Designing a minibinder against a DNA gyrase inhibitor

A tryptophan in a loop stands out at this site on the DNA gyrase inhibitor from Pseudonocardia sulfidoxydans. The site also takes in hydrophobic side chains and several acidic ones, and the binder facing it is a helical protein of 80 residues.

Target sequence, possibly one domain of the protein: MGITYIAAPHVTQRPAQPYIFTTREVTTTTIGEIADRIPELLGWLAGRGITPAGAPFLRYLTVDTDGKLLVEAGVPVAEPVEGDENVDVGVLPAGRYAGLTHRGHPDELVQATTELQAWADEQGLTVDRTHDGRWSCRLELFHTHPAEVPIDAWVTELAFELAD

Starting binder: MSERERRILEENPFSEWLWRGQYYSARGLDKAIDEGAPREEIERLASLLRAKYERSRRYPGLREYLRERYEEAMRRVAAQ

The predicted pose of the binder on its target:
Amino acid sequence: MGITYIAAPHVTQRPAQPYIFTTREVTTTTIGEIADRIPELLGWLAGRGITPAGAPFLRYLTVDTDGKLLVEAGVPVAEPVEGDENVDVGVLPAGRYAGLTHRGHPDELVQATTELQAWADEQGLTVDRTHDGRWSCRLELFHTHPAEVPIDAWVTELAFELAD
Amino acid sequence: MSERERRILEENPFSEWLWRGQYYSARGLDKAIDEGAPREEIERLASLLRAKYERSRRYPGLREYLRERYEEAMRRVAAQ
Repeated sequence: MGITYIAAPHVTQRPAQPYIFTTREVTTTTIGEIADRIPELLGWLAGRGITPAGAPFLRYLTVDTDGKLLVEAGVPVAEPVEGDENVDVGVLPAGRYAGLTHRGHPDELVQATTELQAWADEQGLTVDRTHDGRWSCRLELFHTHPAEVPIDAWVTELAFELAD
Repeated sequence: MSERERRILEENPFSEWLWRGQYYSARGLDKAIDEGAPREEIERLASLLRAKYERSRRYPGLREYLRERYEEAMRRVAAQ
């Protein structure tokens, strides 16, 4: 089976997006430790009567060549909110992003990530990241409720903020 | 897993989002095997995944999914 894209690689403009988050240092093999914070963030908003403004996500802040990652679990909100000792607040940067939207088993996302980067290179686009693995904004957005949708029909969006 | 975390998992209406985190743990083991990581690293990751599926009492389907991924991963290790 080939990879299915709801949206093939393309450039999009994203507005500044307020969000809540928490952050963990993880490795490529322990990303689950930060992803497990998403239900806590959703519960935190629900306890305050706040509806998420969109899909929950992971934001990759740093991805070191030795496999150390700094990653946020985040939930977008329509307006800035006040955080607490457990939940931080921020704004995703406005700007141009290279992105795609994949439908299928998440095992395919490694290949989708590679294809997005390769597509950006072919287009002459510069992803806003440093040589030492700092990303201005790299997102993995989860558009399907994992208990309501079979795993091979999950919808995941990838987005890499572009330089200028 | 702390008692507080277990209570949150049992009472939080969003707790099924743990499928995402547990999926990433299973993928991490597969990734290490695919990339030829040292045996000690693979064994460490396998131990972590096994601990996760043993703790997934509320979600029998998740527990079975993780167990099957673990066993398939270990068969792949034996074939190396």

All structures and binding outcomes here are computed, not measured. Every swap is made in the binder, and each design is compared with the baseline, the best design up to that point.

1. E16, in binder helix 2, hydrogen-bonds to target H145 and lies against H145 and A147. What does reversing its charge with E16R do? Prediction: binding is essentially unchanged. R16 keeps only the A147 contact, while binder R27 gains a salt bridge to target D107. The bond to H145 seems dispensable, or else the new bridge offsets its loss. The starting design remains the baseline.

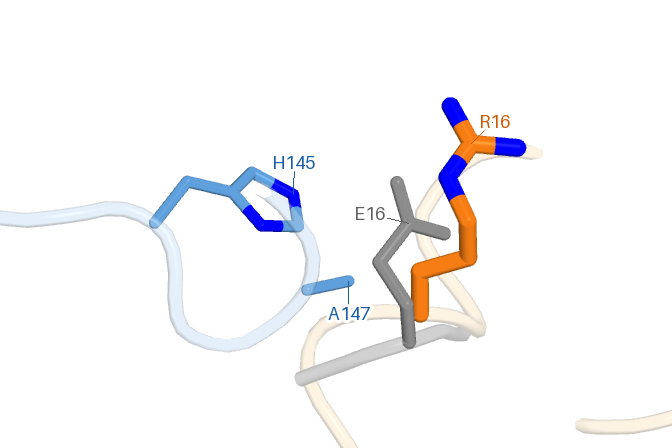
E16R beside target H145 and A147, with the old side chain gray, the new one orange and target residues blue. The close-ups each come from a single predicted structure, whose polar contacts are dashed; the text goes by what most predictions agree on, which may be fewer bonds.

2. R20, in helix 2, rests on target F142 and W154 and hydrogen-bonds to T156, while binder L45 and R69 have no steady target contact. How does a design with R20F, L45T and R69T fare? Prediction: binding is reduced, and the binder cannot be placed reliably. Phenylalanine has no group to replace arginine's hydrogen bond, but the two threonines could also unsettle helices 3 and 4.

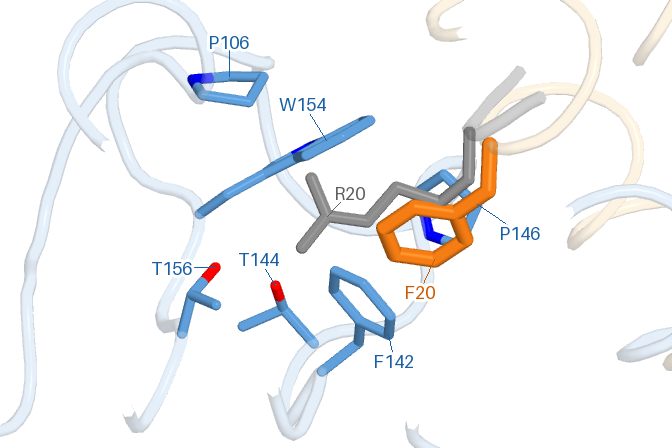
R20F among target F142, T144, P146, W154 and T156.

3. K31, in helix 2, leans on target T28, whereas E41 and L45 in helix 3 make no lasting contact. What follows from K31T, E41H and L45Y? Prediction: binding is greatly reduced, with no dependable pose. The shorter threonine may not reach T28, or helix 3 may be disturbed; the effects cannot be separated.

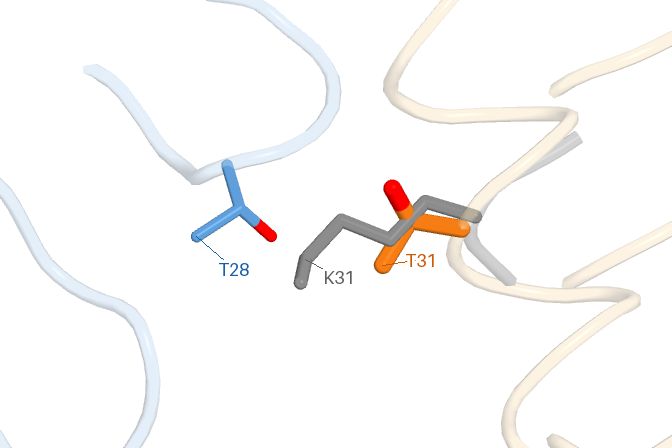
K31T near target T28, with the variant laid onto the earlier design's pose.

4. What if R20, with its contacts to target F142, W154 and T156, is changed alone by R20Y? Prediction: binding is greatly improved. Y20 keeps F142 and W154, adds P146, and trades the T156 bond for hydrogen bonds to T144, including its backbone. The ring probably suits these aromatic and proline neighbors while the hydroxyl anchors it to the loop. Binder W17 loses contact with target F142, and Y24 with target A35. This design becomes the baseline.

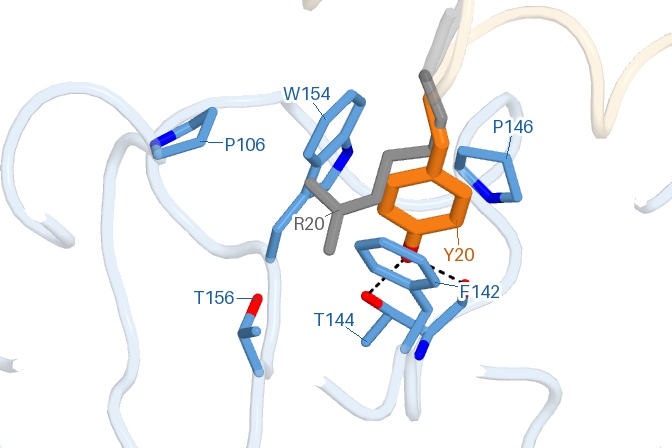
R20Y with target F142, T144, P146, W154 and T156.

5. Y24, a turn further along helix 2, covers target I31 and L58 and hydrogen-bonds to E140. Can Y24K do the same job? Prediction: the swap impairs binding severely. K24 forms a salt bridge with E140 and still touches I31, but loses L58. A charge pair apparently cannot make up for a broad ring against hydrophobic side chains, so Y24 stays.

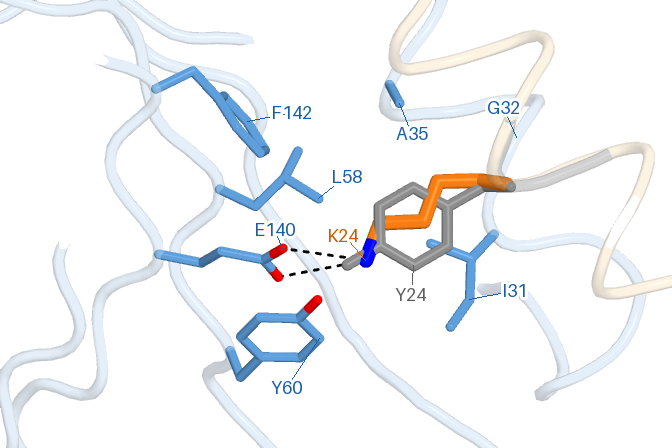
Y24K facing target I31, L58, Y60, E140 and F142.

6. F14, in the loop before helix 2, spreads over P39, L42, G43 and A46 of a target helix. How does F14L compare? Prediction: binding is sharply reduced. L14 reaches only L42. Binder N12 also loses its hydrogen bond to the target P39 backbone, and L18 its contact with target D36. An aromatic ring may be needed to seat this loop against the helix.

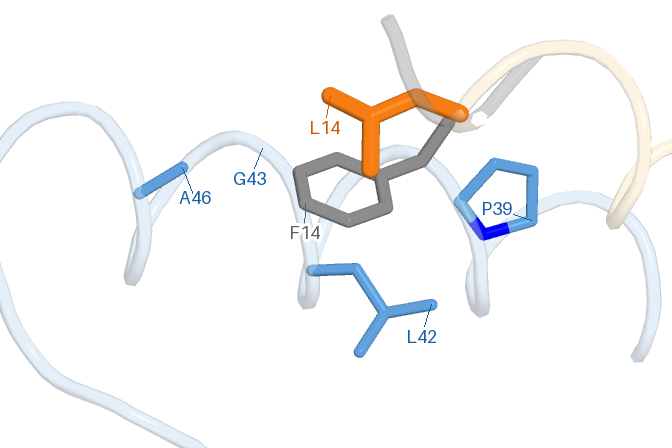
F14L against target P39, L42, G43 and A46.

7. W17, in helix 2, nestles among target I38, P39, L42, P56, H145 and P146. What comes of W17Y? Prediction: binding is reduced. Y17 touches the same residues and binder E16 bonds to target H145, but binder F14 slips off target P39 and G43. Tryptophan's larger ring system probably fills this mostly nonpolar space better.

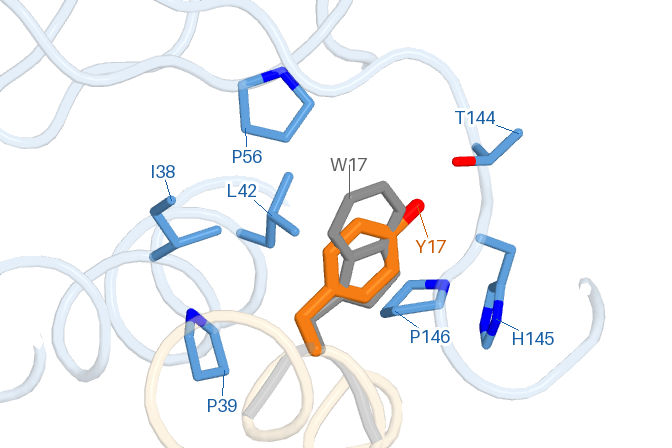
W17Y surrounded by target I38, P39, L42, P56, H145 and P146.

8. F14 lies on target P39, L42, G43 and A46. At the start of helix 2, S15 grazes target P39 and E16 rests on A147. What do F14Y, S15G and E16P do together? Prediction: binding is improved. Y14 holds P39 and L42, G15 has no steady contact, and P16 only brushes target H145, P146 and A147. Binder K52 gains a salt bridge to target E33. Proline often suits a helix's first turn and may steady this one, but no single swap can be credited. All three enter the baseline.

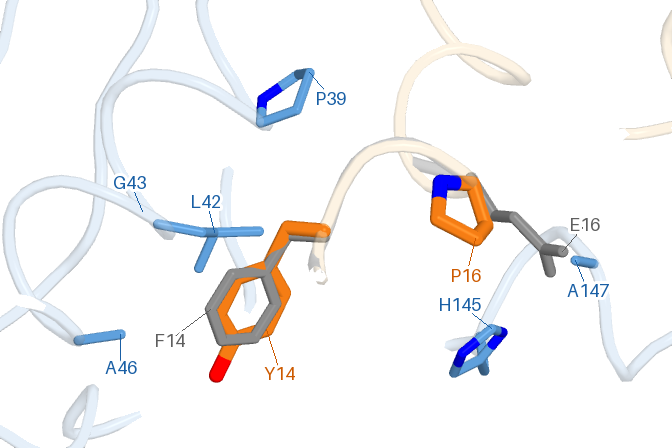
F14Y and E16P with target P39, L42, G43, A46, H145 and A147.

9. R69, in helix 4, only skims target H105 and D107. What is the effect of R69M? Prediction: binding is greatly reduced. M69 lightly touches target I151. Binder Y20 loses a hydrogen bond to target T144, Q22 its bond to D36, and W19 its contact with A147, although binder R27 gains a bridge to D107 and Y24 reaches F142. Position 69's own faint contacts do not explain the loss, which may be indirect.

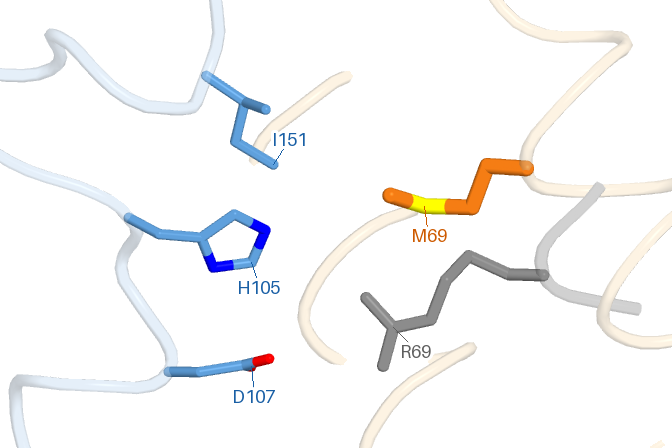
R69M near target H105, D107 and I151.

10. G21, in helix 2, sits just within reach of target G32, A35 and D36. What happens with G21F? Prediction: binding is strongly impaired, and the complex has no trustworthy arrangement. Glycine probably lets the binder and target helices approach closely, leaving no room for a phenyl ring.

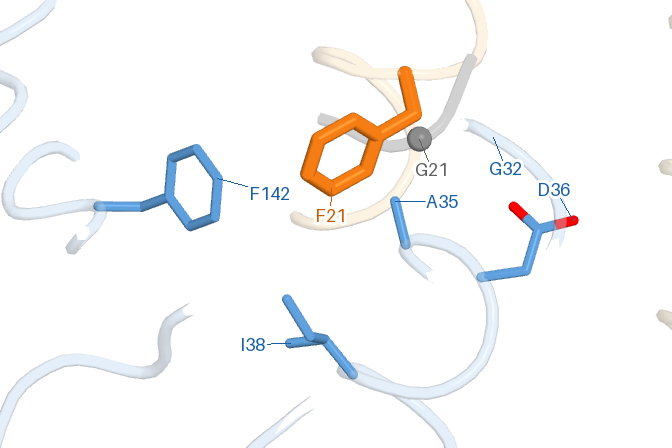
G21F beside target G32, A35, D36, I38 and F142.

11. P16 brushes target H145, P146 and A147, A32 in helix 2 brushes target T29, and R44 in helix 3 brushes target T30. How do P16E, A32D and R44G fare? Prediction: binding is much reduced, and the pose is uncertain. Glutamate at 16 was compatible with earlier baselines, so the other swaps may contribute. Aspartate and glycine both tend to weaken helices, and all three swaps make the binder more negative near an acidic target surface.

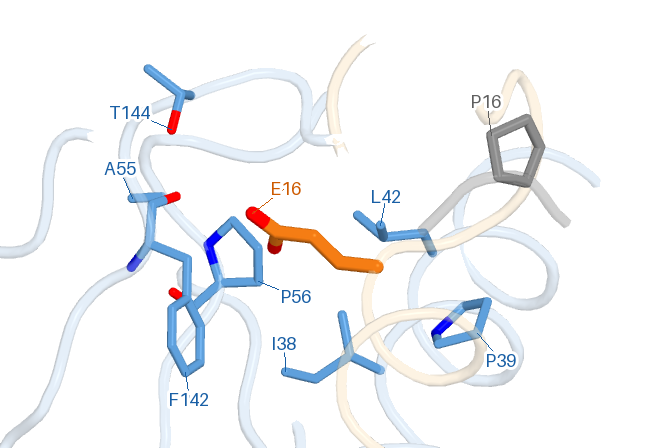
P16E with target I38, P39, L42, P56, F142 and T144, the variant laid onto the earlier design's pose.

12. Y20 sits against target F142, P146 and W154 and hydrogen-bonds to T144. What does Y20P bring? Prediction: a large reduction in binding. The pose shifts, and P20 touches target I38 and F142 without the T144 bonds. Binder L18, W19 and Q22 lose contacts too, though R44 gains a bridge to target E33. Proline lacks tyrosine's reach and, this far into a helix, probably distorts the backbone.

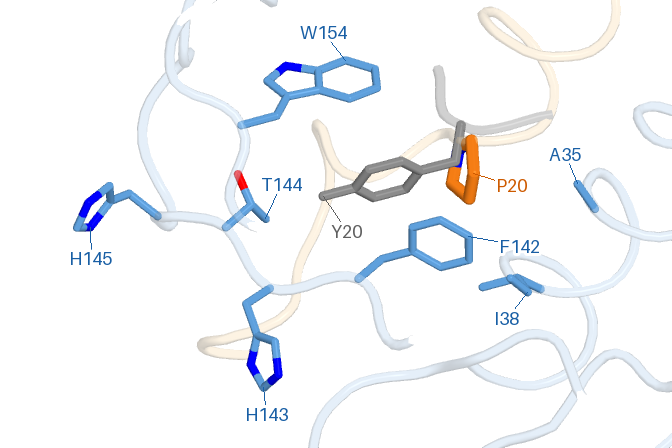
Y20P near target A35, I38, F142, T144 and W154.

13. R44, in helix 3, makes only glancing contact with target T30. Does R44N matter? Prediction: binding is about the same. N44 has no steady target contact, which suggests that the arginine contributes little at this edge of the interface. The baseline keeps R44.

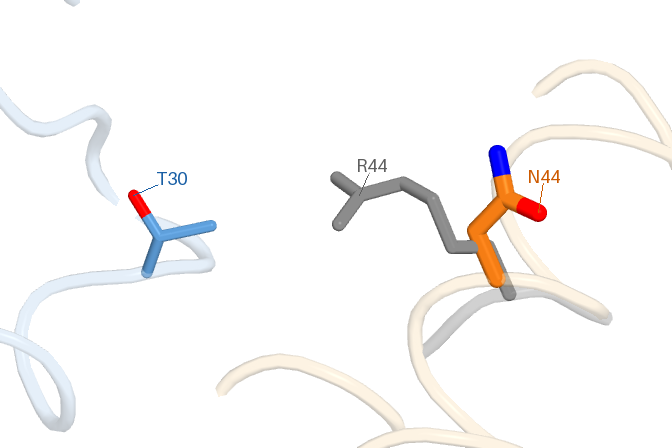
R44N near target T30.

14. With the swaps at 14 to 16 in place, what happens if Y20R replaces the tyrosine that contacts target F142, T144, P146 and W154? Prediction: binding is greatly reduced. R20 again meets F142, W154 and T156, but not T144 or P146. The pose shifts, and despite some new contacts elsewhere, binder W19 leaves target A147 and W154 and L18 leaves P39. Tyrosine's fit to the T144 loop appears to matter in this setting too.

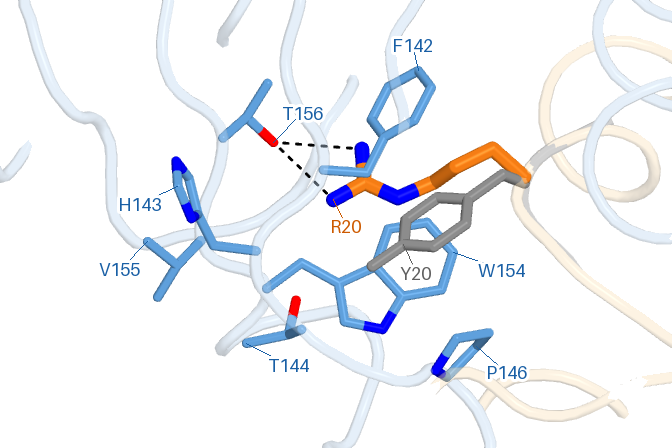
Y20R with target F142, T144, P146, W154 and T156.

15. W19, in helix 2, lies against target P146, A147 and W154, while E41 is marginally in touch with target T29, and R69 with target H105 and D107. What results from W19R, E41L and R69Q? Prediction: the swaps impair binding heavily, leaving the binder's placement unresolved. Losing tryptophan's broad surface is a plausible cause, but replacing R69 alone with methionine was also predicted to be costly.

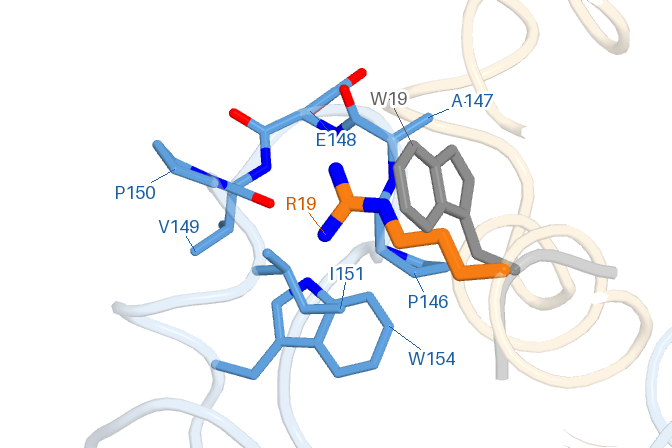
W19R beside target P146, A147, I151 and W154, with the variant laid onto the earlier design's pose.

16. Y65, in helix 4, rests on target I151. How does Y65I perform? Prediction: binding is reduced. I65 makes no steady target contact, and binder Q22 loses its bond to target D36, although P16 and Y24 gain some packing. Isoleucine is hydrophobic but probably too short to reach I151.

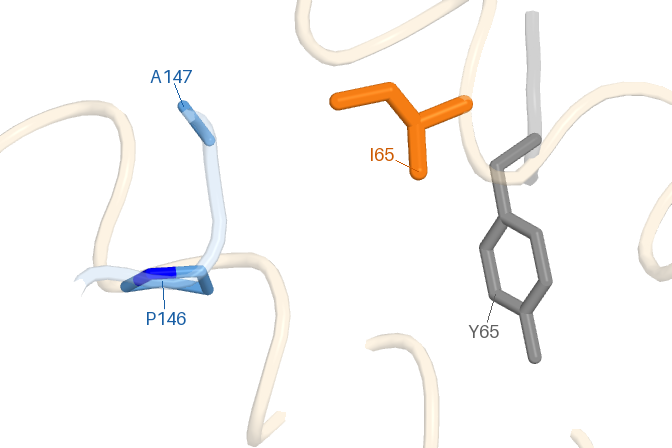
Y65I with target P146 and A147, the old binder laid onto the new pose.

17. I8, in helix 1, leans on target E40, and N12, in the following loop, hydrogen-bonds to the target P39 backbone. R27, in helix 2, grazes target I31, D107 and V110. What do I8V, N12T and R27D do? Prediction: binding is reduced by a wide margin, with no reliable pose. Shorter side chains may miss E40 and P39, and D27 could repel D107; any of these might be responsible.

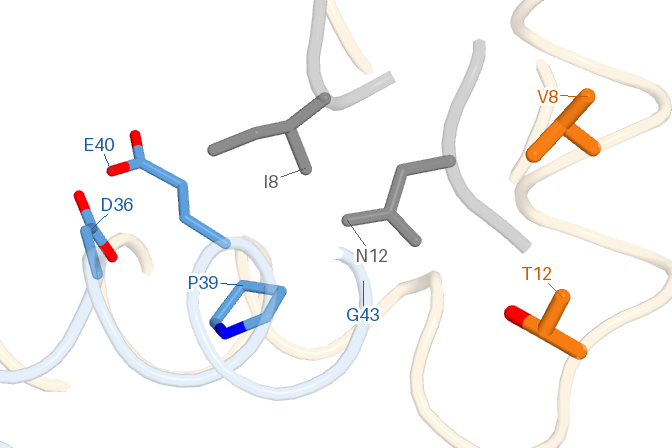
I8V and N12T near target D36, P39, E40 and G43, with the variant laid onto the earlier design's pose.

18. Y20 engages target F142, T144, P146 and W154, while R44 skims target T30 and R69 skims target H105 and D107. What is the outcome of Y20H, R44L and R69H? Prediction: binding is greatly reduced, and no clear pose emerges. Histidine may be too short to reach T144 as tyrosine does, but the swaps at 44 and 69 prevent a firm assignment.

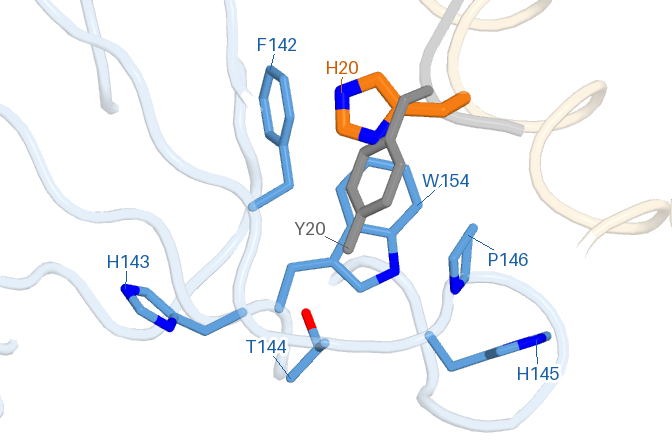
Y20H among target F142, T144, H145, P146 and W154.

Design 8 is the best overall. It carries F14Y, S15G, E16P and R20Y, has a confidently modelled interface, and is predicted to bind far better than the start.

Final binder: MSERERRILEENPYGPWLWYGQYYSARGLDKAIDEGAPREEIERLASLLRAKYERSRRYPGLREYLRERYEEAMRRVAAQ

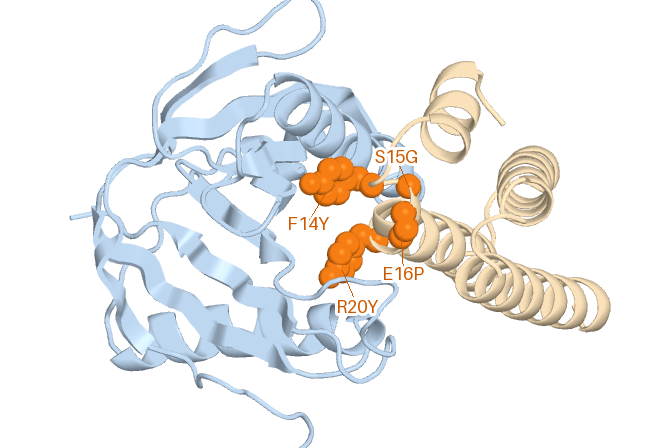
The final complex, with the target pale blue, the binder pale orange and side chains that differ from the start as orange spheres.

What does this target want from a binder? The predictions favor a helix rich in aromatic side chains. Tyrosine at binder position 20 has the clearest support, lying against target F142, P146 and W154 while bonding to T144. Tryptophan is favored at 17, by target I38, P39 and L42, and tyrosine at 24, over target I31 and L58 and bonded to E140. Position 14 suits an aromatic ring on target P39 and L42, and 65 a side chain long enough to reach target I151. Glycine at 15 and proline at 16 are supported only as a set with Y14.

Binder W19 against target W154, Y23 bonded to target P106 and D107, and the polar contacts of R4, N12, Q22 and K52 along the target's E33 to E40 stretch complete the modelled core and rim, though none is tested alone. The predictions favor keeping R69, for unclear reasons, and tolerate asparagine at 44. They argue against bulk at 21, proline or arginine at 20, and trading the large rings for smaller or charged side chains, even when a salt bridge is gained.